Student: The target is an ASCH domain-containing protein from Bacillales. Its binding site is a mostly helical surface rich in glutamate, and the binder is a 67-residue minibinder.

Target sequence: MLHKMKLNERPFTDMKSGKKTIEVRLNDPKRQELSIGDRIEFRKLPELKEKIVVQVISLETFATFEAMYLAIPTQHFGDEGGSLSEMVEATYEIYSLSQEEKWGTLAIGVKLIKER

Starting binder: GPPFTDEDIAALALDEAFIAHFRRLRAEARQYPLGSPEFEALDSRLARLKARFREVHGRGFGPHHAD

Structure prediction before any mutation:
Amino acid sequence: MLHKMKLNERPFTDMKSGKKTIEVRLNDPKRQELSIGDRIEFRKLPELKEKIVVQVISLETFATFEAMYLAIPTQHFGDEGGSLSEMVEATYEIYSLSQEEKWGTLAIGVKLIKER
Amino acid sequence: GPPFTDEDIAALALDEAFIAHFRRLRAEARQYPLGSPEFEALDSRLARLKARFREVHGRGFGPHHAD
Repeated sequence: MLHKMKLNERPFTDMKSGKKTIEVRLNDPKRQELSIGDRIEFRKLPELKEKIVVQVISLETFATFEAMYLAIPTQHFGDEGGSLSEMVEATYEIYSLSQEEKWGTLAIGVKLIKER
Repeated sequence: GPPFTDEDIAALALDEAFIAHFRRLRAEARQYPLGSPEFEALDSRLARLKARFREVHGRGFGPHHAD
């Protein structure tokens, strides 16, 4: 199944280069539709003109973003954050505590599907 | 919503102080049940602090939120 999602420029660039193999999201209803083997088309914010396609190779849920970042080796998140603490705080700038408590969090393992 | 406290205002002065303050409030909020008045008040205060930081500094407070 093909899913459509969006990425900010830095995580998009990191995923396109292969540096980022784990995408971080809430486990909201849209993400709960993902299955291993599905494809995701990511479009680069804000223009939505550039895209990449990945295959879902793993799905792992965590109660909190902090728990996720402690459990997964940091190199998989891309060149976004520097320290573990910095990545945690950057994530909480995007998502509220109420969203995290309501849905929990999802680590999406991805493999880039190269297009010609 | 409620006015910012003296601690909120002081935290807005420096990135390190803000991150420490924000982290402490997040930890405090987790001690209350989801949907409780205390949780909702702290969640709302965190959201307003994020918005105020961006207003004051012209950027987000994370180390990689530079424009």

How do they fit together?

Tutor: Every structure and binding effect we discuss is computed, and none is measured. From the binder's second helix, Arg23 and Arg26 form salt bridges with target Glu89, while Arg30 pairs with target Glu66, Glu100 and Glu101. On the third helix, Phe39 and Asp43 meet target Leu97 and Ser98, and Lys50 hydrogen-bonds to the target backbone at Tyr92 and Glu93. Each candidate is made from, and compared with, the best design so far, which we call the baseline.

Student: What does Phe18Ala + Phe22Gln do in the binder's second helix?

Tutor: The modelled interaction gets much stronger, and this becomes the baseline. Position 18 has no steady target contact either way. Phe22 grazes target Glu89 and Tyr92, while Gln22 grazes only Glu89. A polar amide may suit that acidic neighbour better than a ring, but the contacts explain little, and neither mutation can be credited alone.

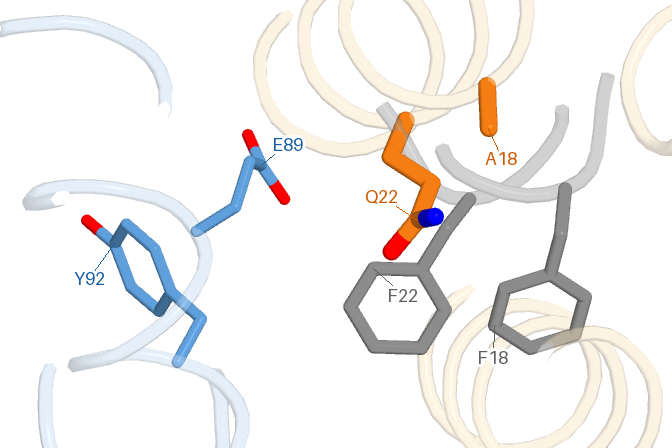
Phe18Ala + Phe22Gln, with old side chains in gray, new ones in orange, and target Glu89 and Tyr92 in blue. In every panel, a dashed line is a polar contact in that particular model; only those that persist from model to model count as bonds in the text.

Student: How about Arg30Ala + Phe39Ile?

Tutor: Predicted affinity is far lower, so the baseline stays. Arg30 pairs with target Glu66 and Glu100 and hydrogen-bonds to Tyr92, which alanine cannot do. Binder Phe39 rests against target Leu97, Ser98 and Glu101, a patch isoleucine may cover poorly. The candidate has no reliable bound arrangement, so this is inference from the old contacts.

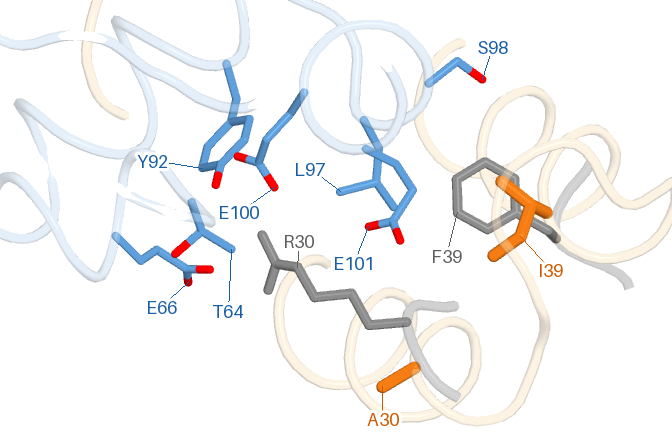
Arg30Ala + Phe39Ile overlaid on the baseline pose, near target Glu66, Tyr92, Leu97 and Glu100.

Student: And Phe39Asp + Phe61Tyr?

Tutor: That pair is predicted to weaken binding greatly, leaving its placement uncertain. Aspartate replaces a packing ring with a negative charge that target Glu101 could repel. In a binder loop, Phe61 lies against target Glu89 and Glu93, and its backbone hydrogen-bonds to Glu93. Whether an added hydroxyl matters there cannot be separated out.

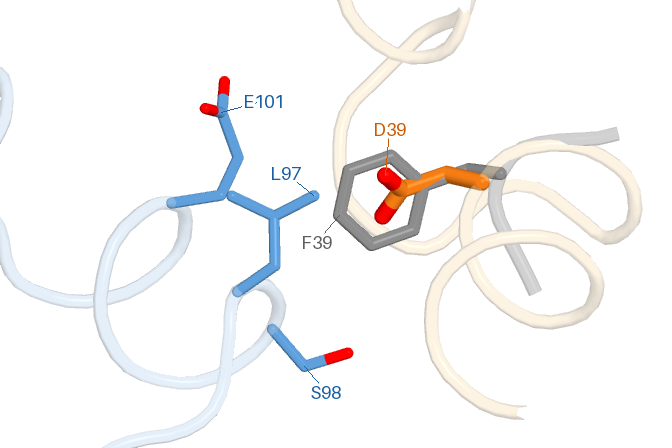
Phe39Asp placed on the baseline pose beside target Leu97, Ser98 and Glu101.

Student: What happens with Gln22Val + Arg30Glu?

Tutor: It is expected to be a much weaker binder, and no convincing complex emerges. Gln22 only brushes target Glu89, so the charge reversal is the likelier cause: it puts an acid where arginine pairs with target Glu66 and Glu100.

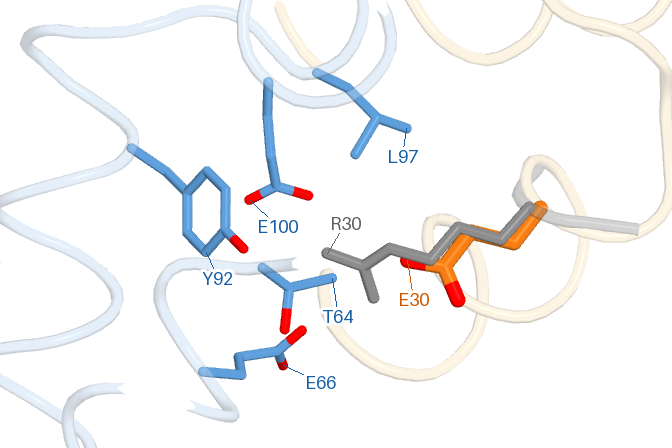
Arg30Glu superimposed on the baseline pose, with target Thr64, Glu66, Tyr92 and Glu100.

Student: Suppose the candidate carries Asp15Met + Leu34Val + Phe39Ile + Lys50Arg.

Tutor: The modelled interaction gets far weaker, with no trustworthy new contacts to read. Removing Asp15 might ease repulsion from target Glu86. However, loop residue Leu34 and Phe39 together cover target Leu97, Ser98, Glu101 and Lys102, and smaller branched side chains may fall short. Arginine could also disturb Lys50's hydrogen bond to the target Tyr92 backbone.

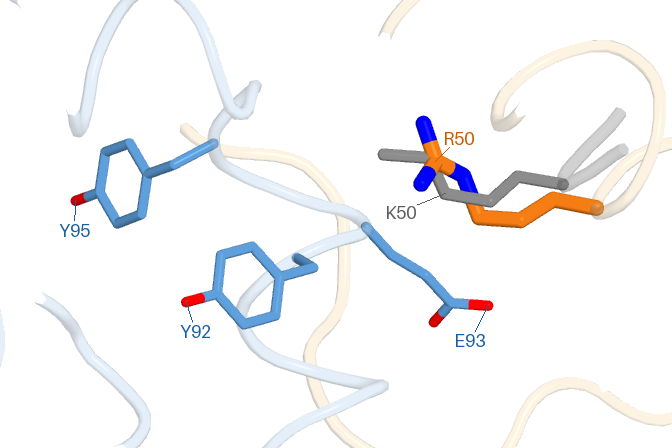
Lys50Arg laid onto the baseline pose near target Tyr92, Glu93 and Tyr95.

Student: What about Phe39Arg + Asp43Glu, both in the third helix?

Tutor: They are predicted to diminish binding sharply, and the docking is unclear. Arginine might seem suited to target Glu101, but it replaces the ring packed there. Glutamate keeps Asp43's charge, yet may be too long to preserve the hydrogen bond to target Ser98.

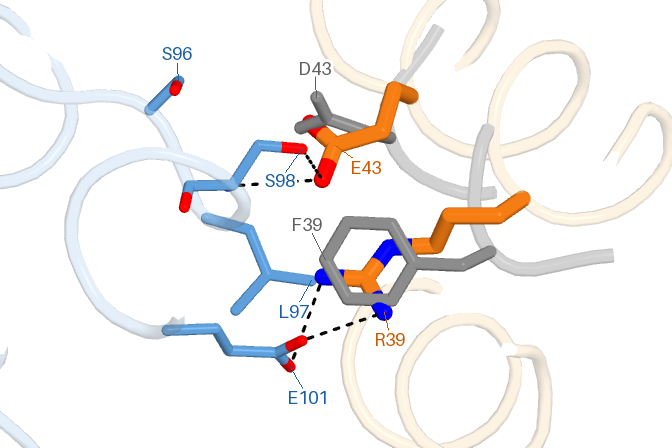
Phe39Arg + Asp43Glu with target Ser96, Leu97, Ser98 and Glu101.

Student: How does Arg26His + Lys50Ile fare?

Tutor: Its predicted affinity is much lower, and it finds no dependable pose. Binder Arg26 forms salt bridges with target Glu66 and Glu89 while lying against Tyr92 and Leu97. Histidine, shorter and mostly neutral, probably cannot do both jobs. Isoleucine also lacks the amine that Lys50 offers the target backbone.

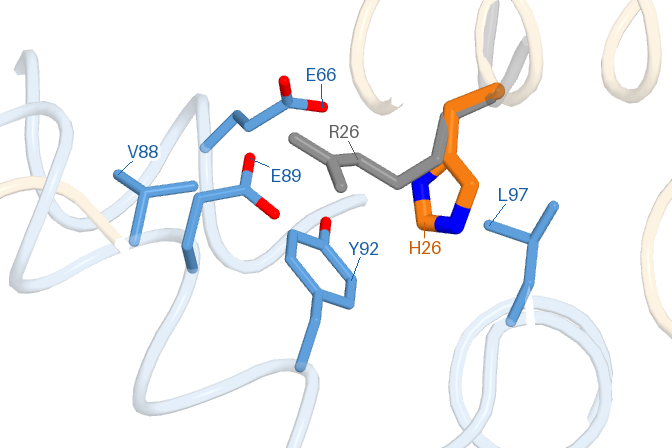
Arg26His overlaid on the baseline pose among target Glu66, Glu89, Tyr92 and Leu97.

Student: And Leu34Arg + Asp43His?

Tutor: A far weaker binder is expected, with its position on the target unresolved. Leu34 nestles against target Ser98, Glu101 and Lys102, where arginine would meet a like charge as well as an opposite one. Histidine may fail to reproduce Asp43's hydrogen bond to target Ser98.

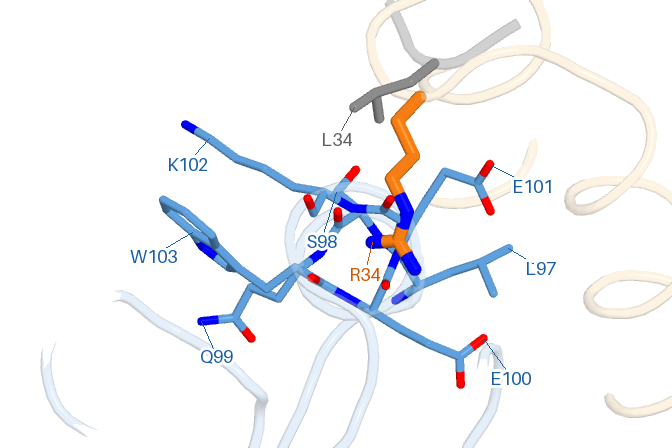
Leu34Arg set on the baseline pose beside the target stretch from Leu97 to Trp103.

Student: What comes of Lys50Gln + Gly60Ser?

Tutor: The modelled interaction gets weaker, so neither is kept. Gln50 loses the hydrogen bond to the target Tyr92 backbone and only skims Glu89, Tyr92 and Glu93. Binder loop position 60 hardly reaches target Glu93 before or after. Giving up a bond without gaining packing at position 50 is a plausible cost.

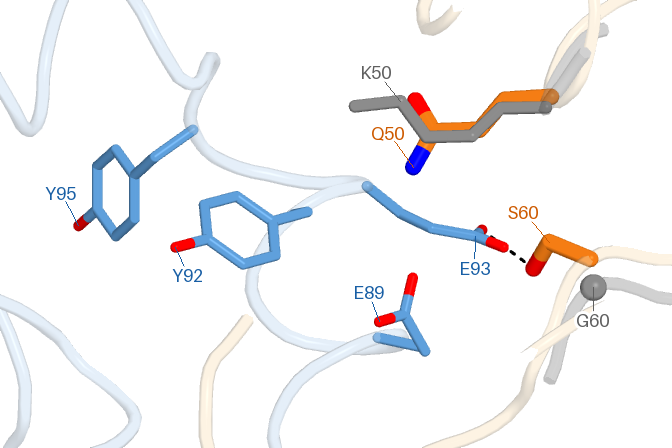
Lys50Gln + Gly60Ser near target Glu89, Tyr92, Glu93 and Tyr95.

Student: What does Lys50Leu do on its own?

Tutor: It is predicted to boost binding greatly, and it joins the baseline. Leucine also gives up the hydrogen bond, but packs against target Tyr92. Burying a nonpolar side chain there probably pays more than a hydrogen bond that competes with water. Elsewhere, binder Asp43 gains a bond to the target Ser98 backbone, and binder Phe61 trades packing against target Glu93 for Ala90.

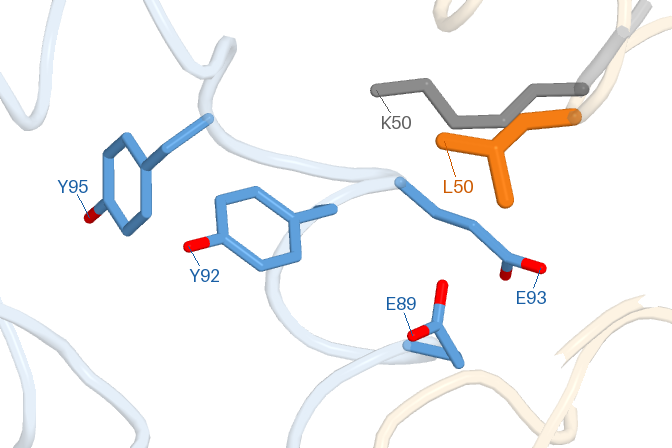
Lys50Leu beside target Glu89, Tyr92, Glu93 and Tyr95.

Student: And Arg26Asn alone?

Tutor: Predicted affinity falls steeply, and no credible pose remains. Asparagine seems too short to lie along target Tyr92 and Leu97, and it has no charge for the salt bridge to Glu89. This candidate isolates the importance of binder Arg26, which the earlier histidine pair could only suggest.

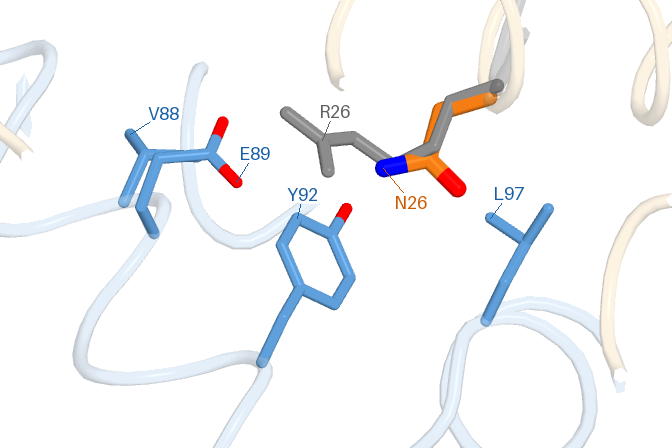
Arg26Asn superimposed on the baseline pose, with target Val88, Glu89, Tyr92 and Leu97.

Student: What is the result of Leu34Tyr + Leu46Phe?

Tutor: It is predicted to weaken binding substantially. Tyr34 touches target Ser98, Glu101 and Lys102, just as leucine does. In the third helix, Leu46 grazes target Leu97, whereas Phe46 presses against Tyr92. These contacts don't explain the loss, though the larger rings might crowd the interface.

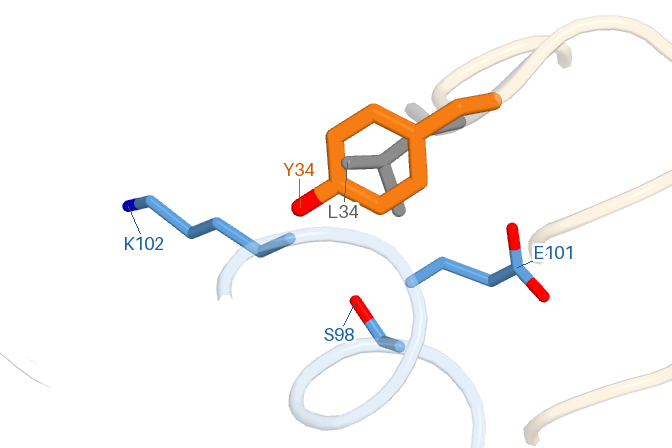
Leu34Tyr with target Ser98, Glu101 and Lys102.

Student: How about Leu14Asp + Asp15Glu + Ala18Phe + Arg52Ala?

Tutor: Predicted affinity is higher, and all four enter the baseline. The longer Glu15 packs against target Glu86, although their like charges remain close. The restored Phe18 brushes target Glu89, while positions 14 and 52 make no lasting target contact in either form. Binder Gln22, Leu50 and Phe61 gain packing against target Glu89, Glu93 and Glu86, respectively, though Glu89 loses its hydrogen bond with Gln22 and contact with binder Ile19. A closer overall fit may help, but no single mutation can take the credit.

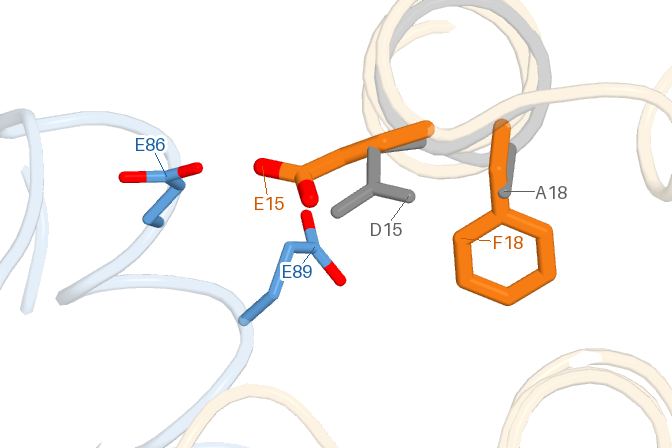
Asp15Glu + Ala18Phe near target Glu86 and Glu89.

Student: What if Leu50Lys puts the lysine back?

Tutor: The modelled interaction gets weaker, so leucine stays. Lysine regains its bond to the target Tyr92 backbone and still touches Glu93, but loses the packing against Tyr92. Binder Asp43 also loses its bonds to the target backbone at Leu97 and Ser98. Leucine may therefore help seat the third helix.

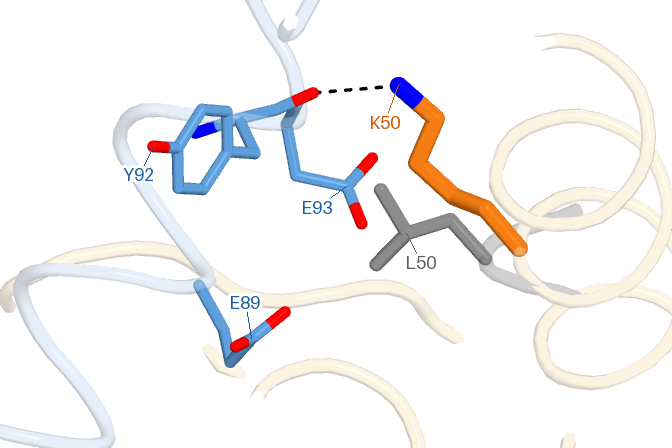
Leu50Lys beside target Glu89, Tyr92 and Glu93.

Student: And Leu50Tyr?

Tutor: This is expected to be a much weaker binder, with no settled placement. Leucine fits against target Tyr92 and Glu93, and a long, rigid ring is probably too bulky for that space.

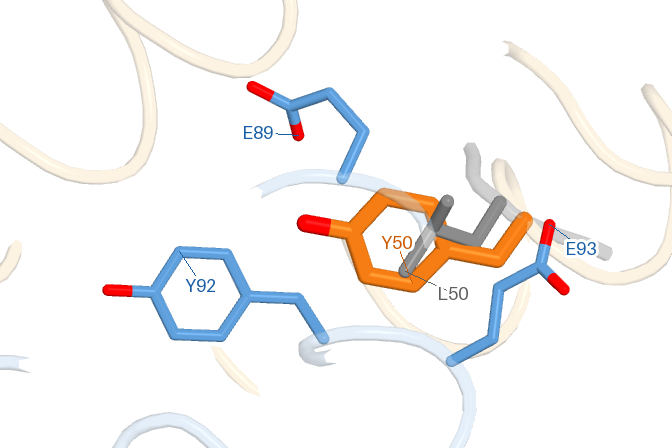
Leu50Tyr with target Glu89, Tyr92 and Glu93.

Student: What does Phe18Tyr + Asp43Met + Leu50Tyr + Phe61Thr give?

Tutor: It is predicted to diminish binding greatly, and its contacts cannot be assigned reliably. Leu50Tyr already has that effect alone. In addition, methionine cannot replace Asp43's bonds to the target backbone, and threonine would likely cover less of target Glu86, Glu89, Ala90 and Glu93 than Phe61 does. Phe18 has only a glancing contact to lose.

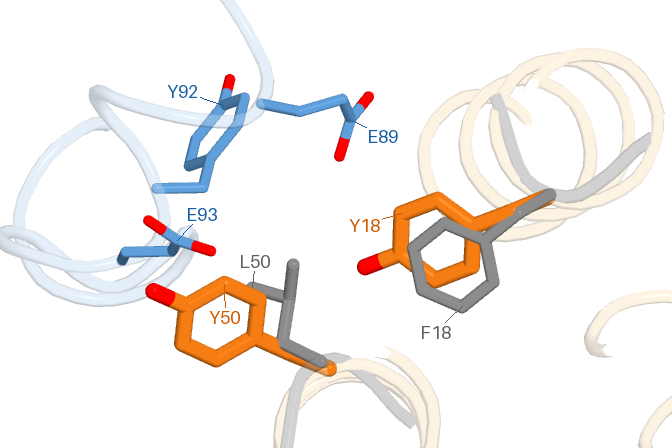
Leu50Tyr + Phe18Tyr overlaid on the baseline pose near target Glu89, Tyr92 and Glu93.

Student: What about Leu34Arg + Gly62Met + Pro63Trp + His64Lys, all in binder loops?

Tutor: Predicted affinity is far lower, and the baseline holds. Arg34 touches target Glu101 and hydrogen-bonds to its backbone, but loses leucine's contacts with Ser98 and Lys102. Met62 keeps a backbone hydrogen bond to target Glu93 and adds packing against Ala90 and Glu93. Trp63 and Lys64 have no steady partner, whereas Pro63 rests on target Arg10 and His64 grazes it. The losses seem to outweigh the gains, and replacing glycine and proline may also reshape the loop.

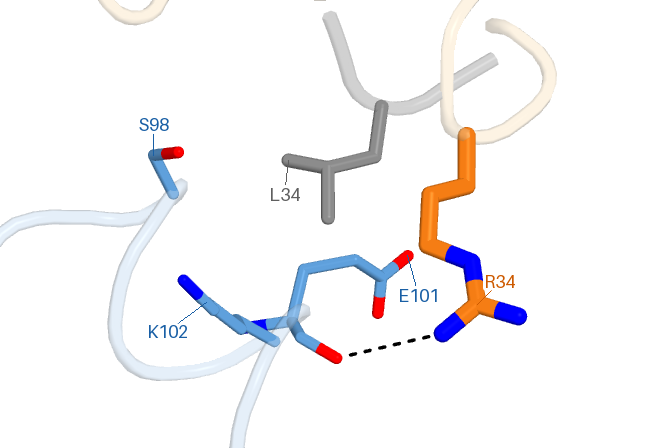
Leu34Arg beside target Ser98, Glu101 and Lys102.

Student: Which design is best overall?

Tutor: The one carrying Leu14Asp + Asp15Glu + Phe22Gln + Lys50Leu + Arg52Ala, with Phe18 as it is at the start. It is expected to be a much stronger binder than the starting design, and its interface is modelled with confidence.

Final binder: GPPFTDEDIAALADEEAFIAHQRRLRAEARQYPLGSPEFEALDSRLARLLAAFREVHGRGFGPHHAD

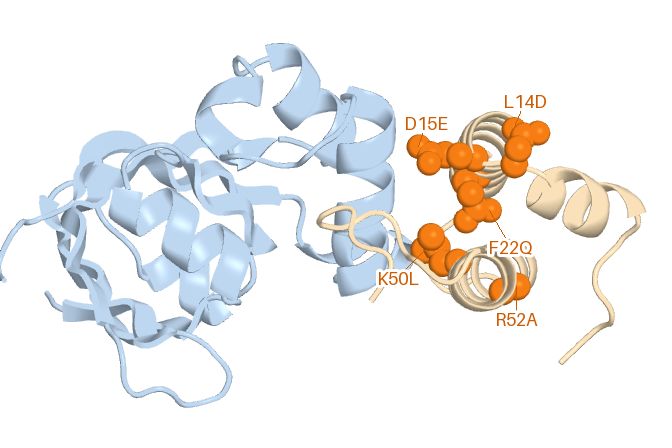
The final complex, with the target in pale blue, the binder in pale orange, and side chains that differ from the start as orange spheres.

Student: So what does this target want from a binder?

Tutor: The predictions favor long positive side chains facing its glutamates, together with well-fitted packing around target Tyr92 and Leu97. The clearest cases are binder Arg26, which supplies both charge and packing, and Leu50, a medium-sized nonpolar residue against target Tyr92.

They also favor keeping binder Arg30 for target Glu100 and Glu101, Leu34 and Phe39 as nonpolar cover around Ser98 and Glu101, Asp43 as a short acceptor for the target backbone, and the Phe61 ring along the helix bearing Ala90. Those positions change only in combinations, so their individual roles are less certain, as is the benefit of a polar Gln22.

The predictions argue against shortening binder Arg26, putting lysine or tyrosine at position 50, and, more tentatively, placing acids at 30 or 39 or larger side chains at 34 and 46.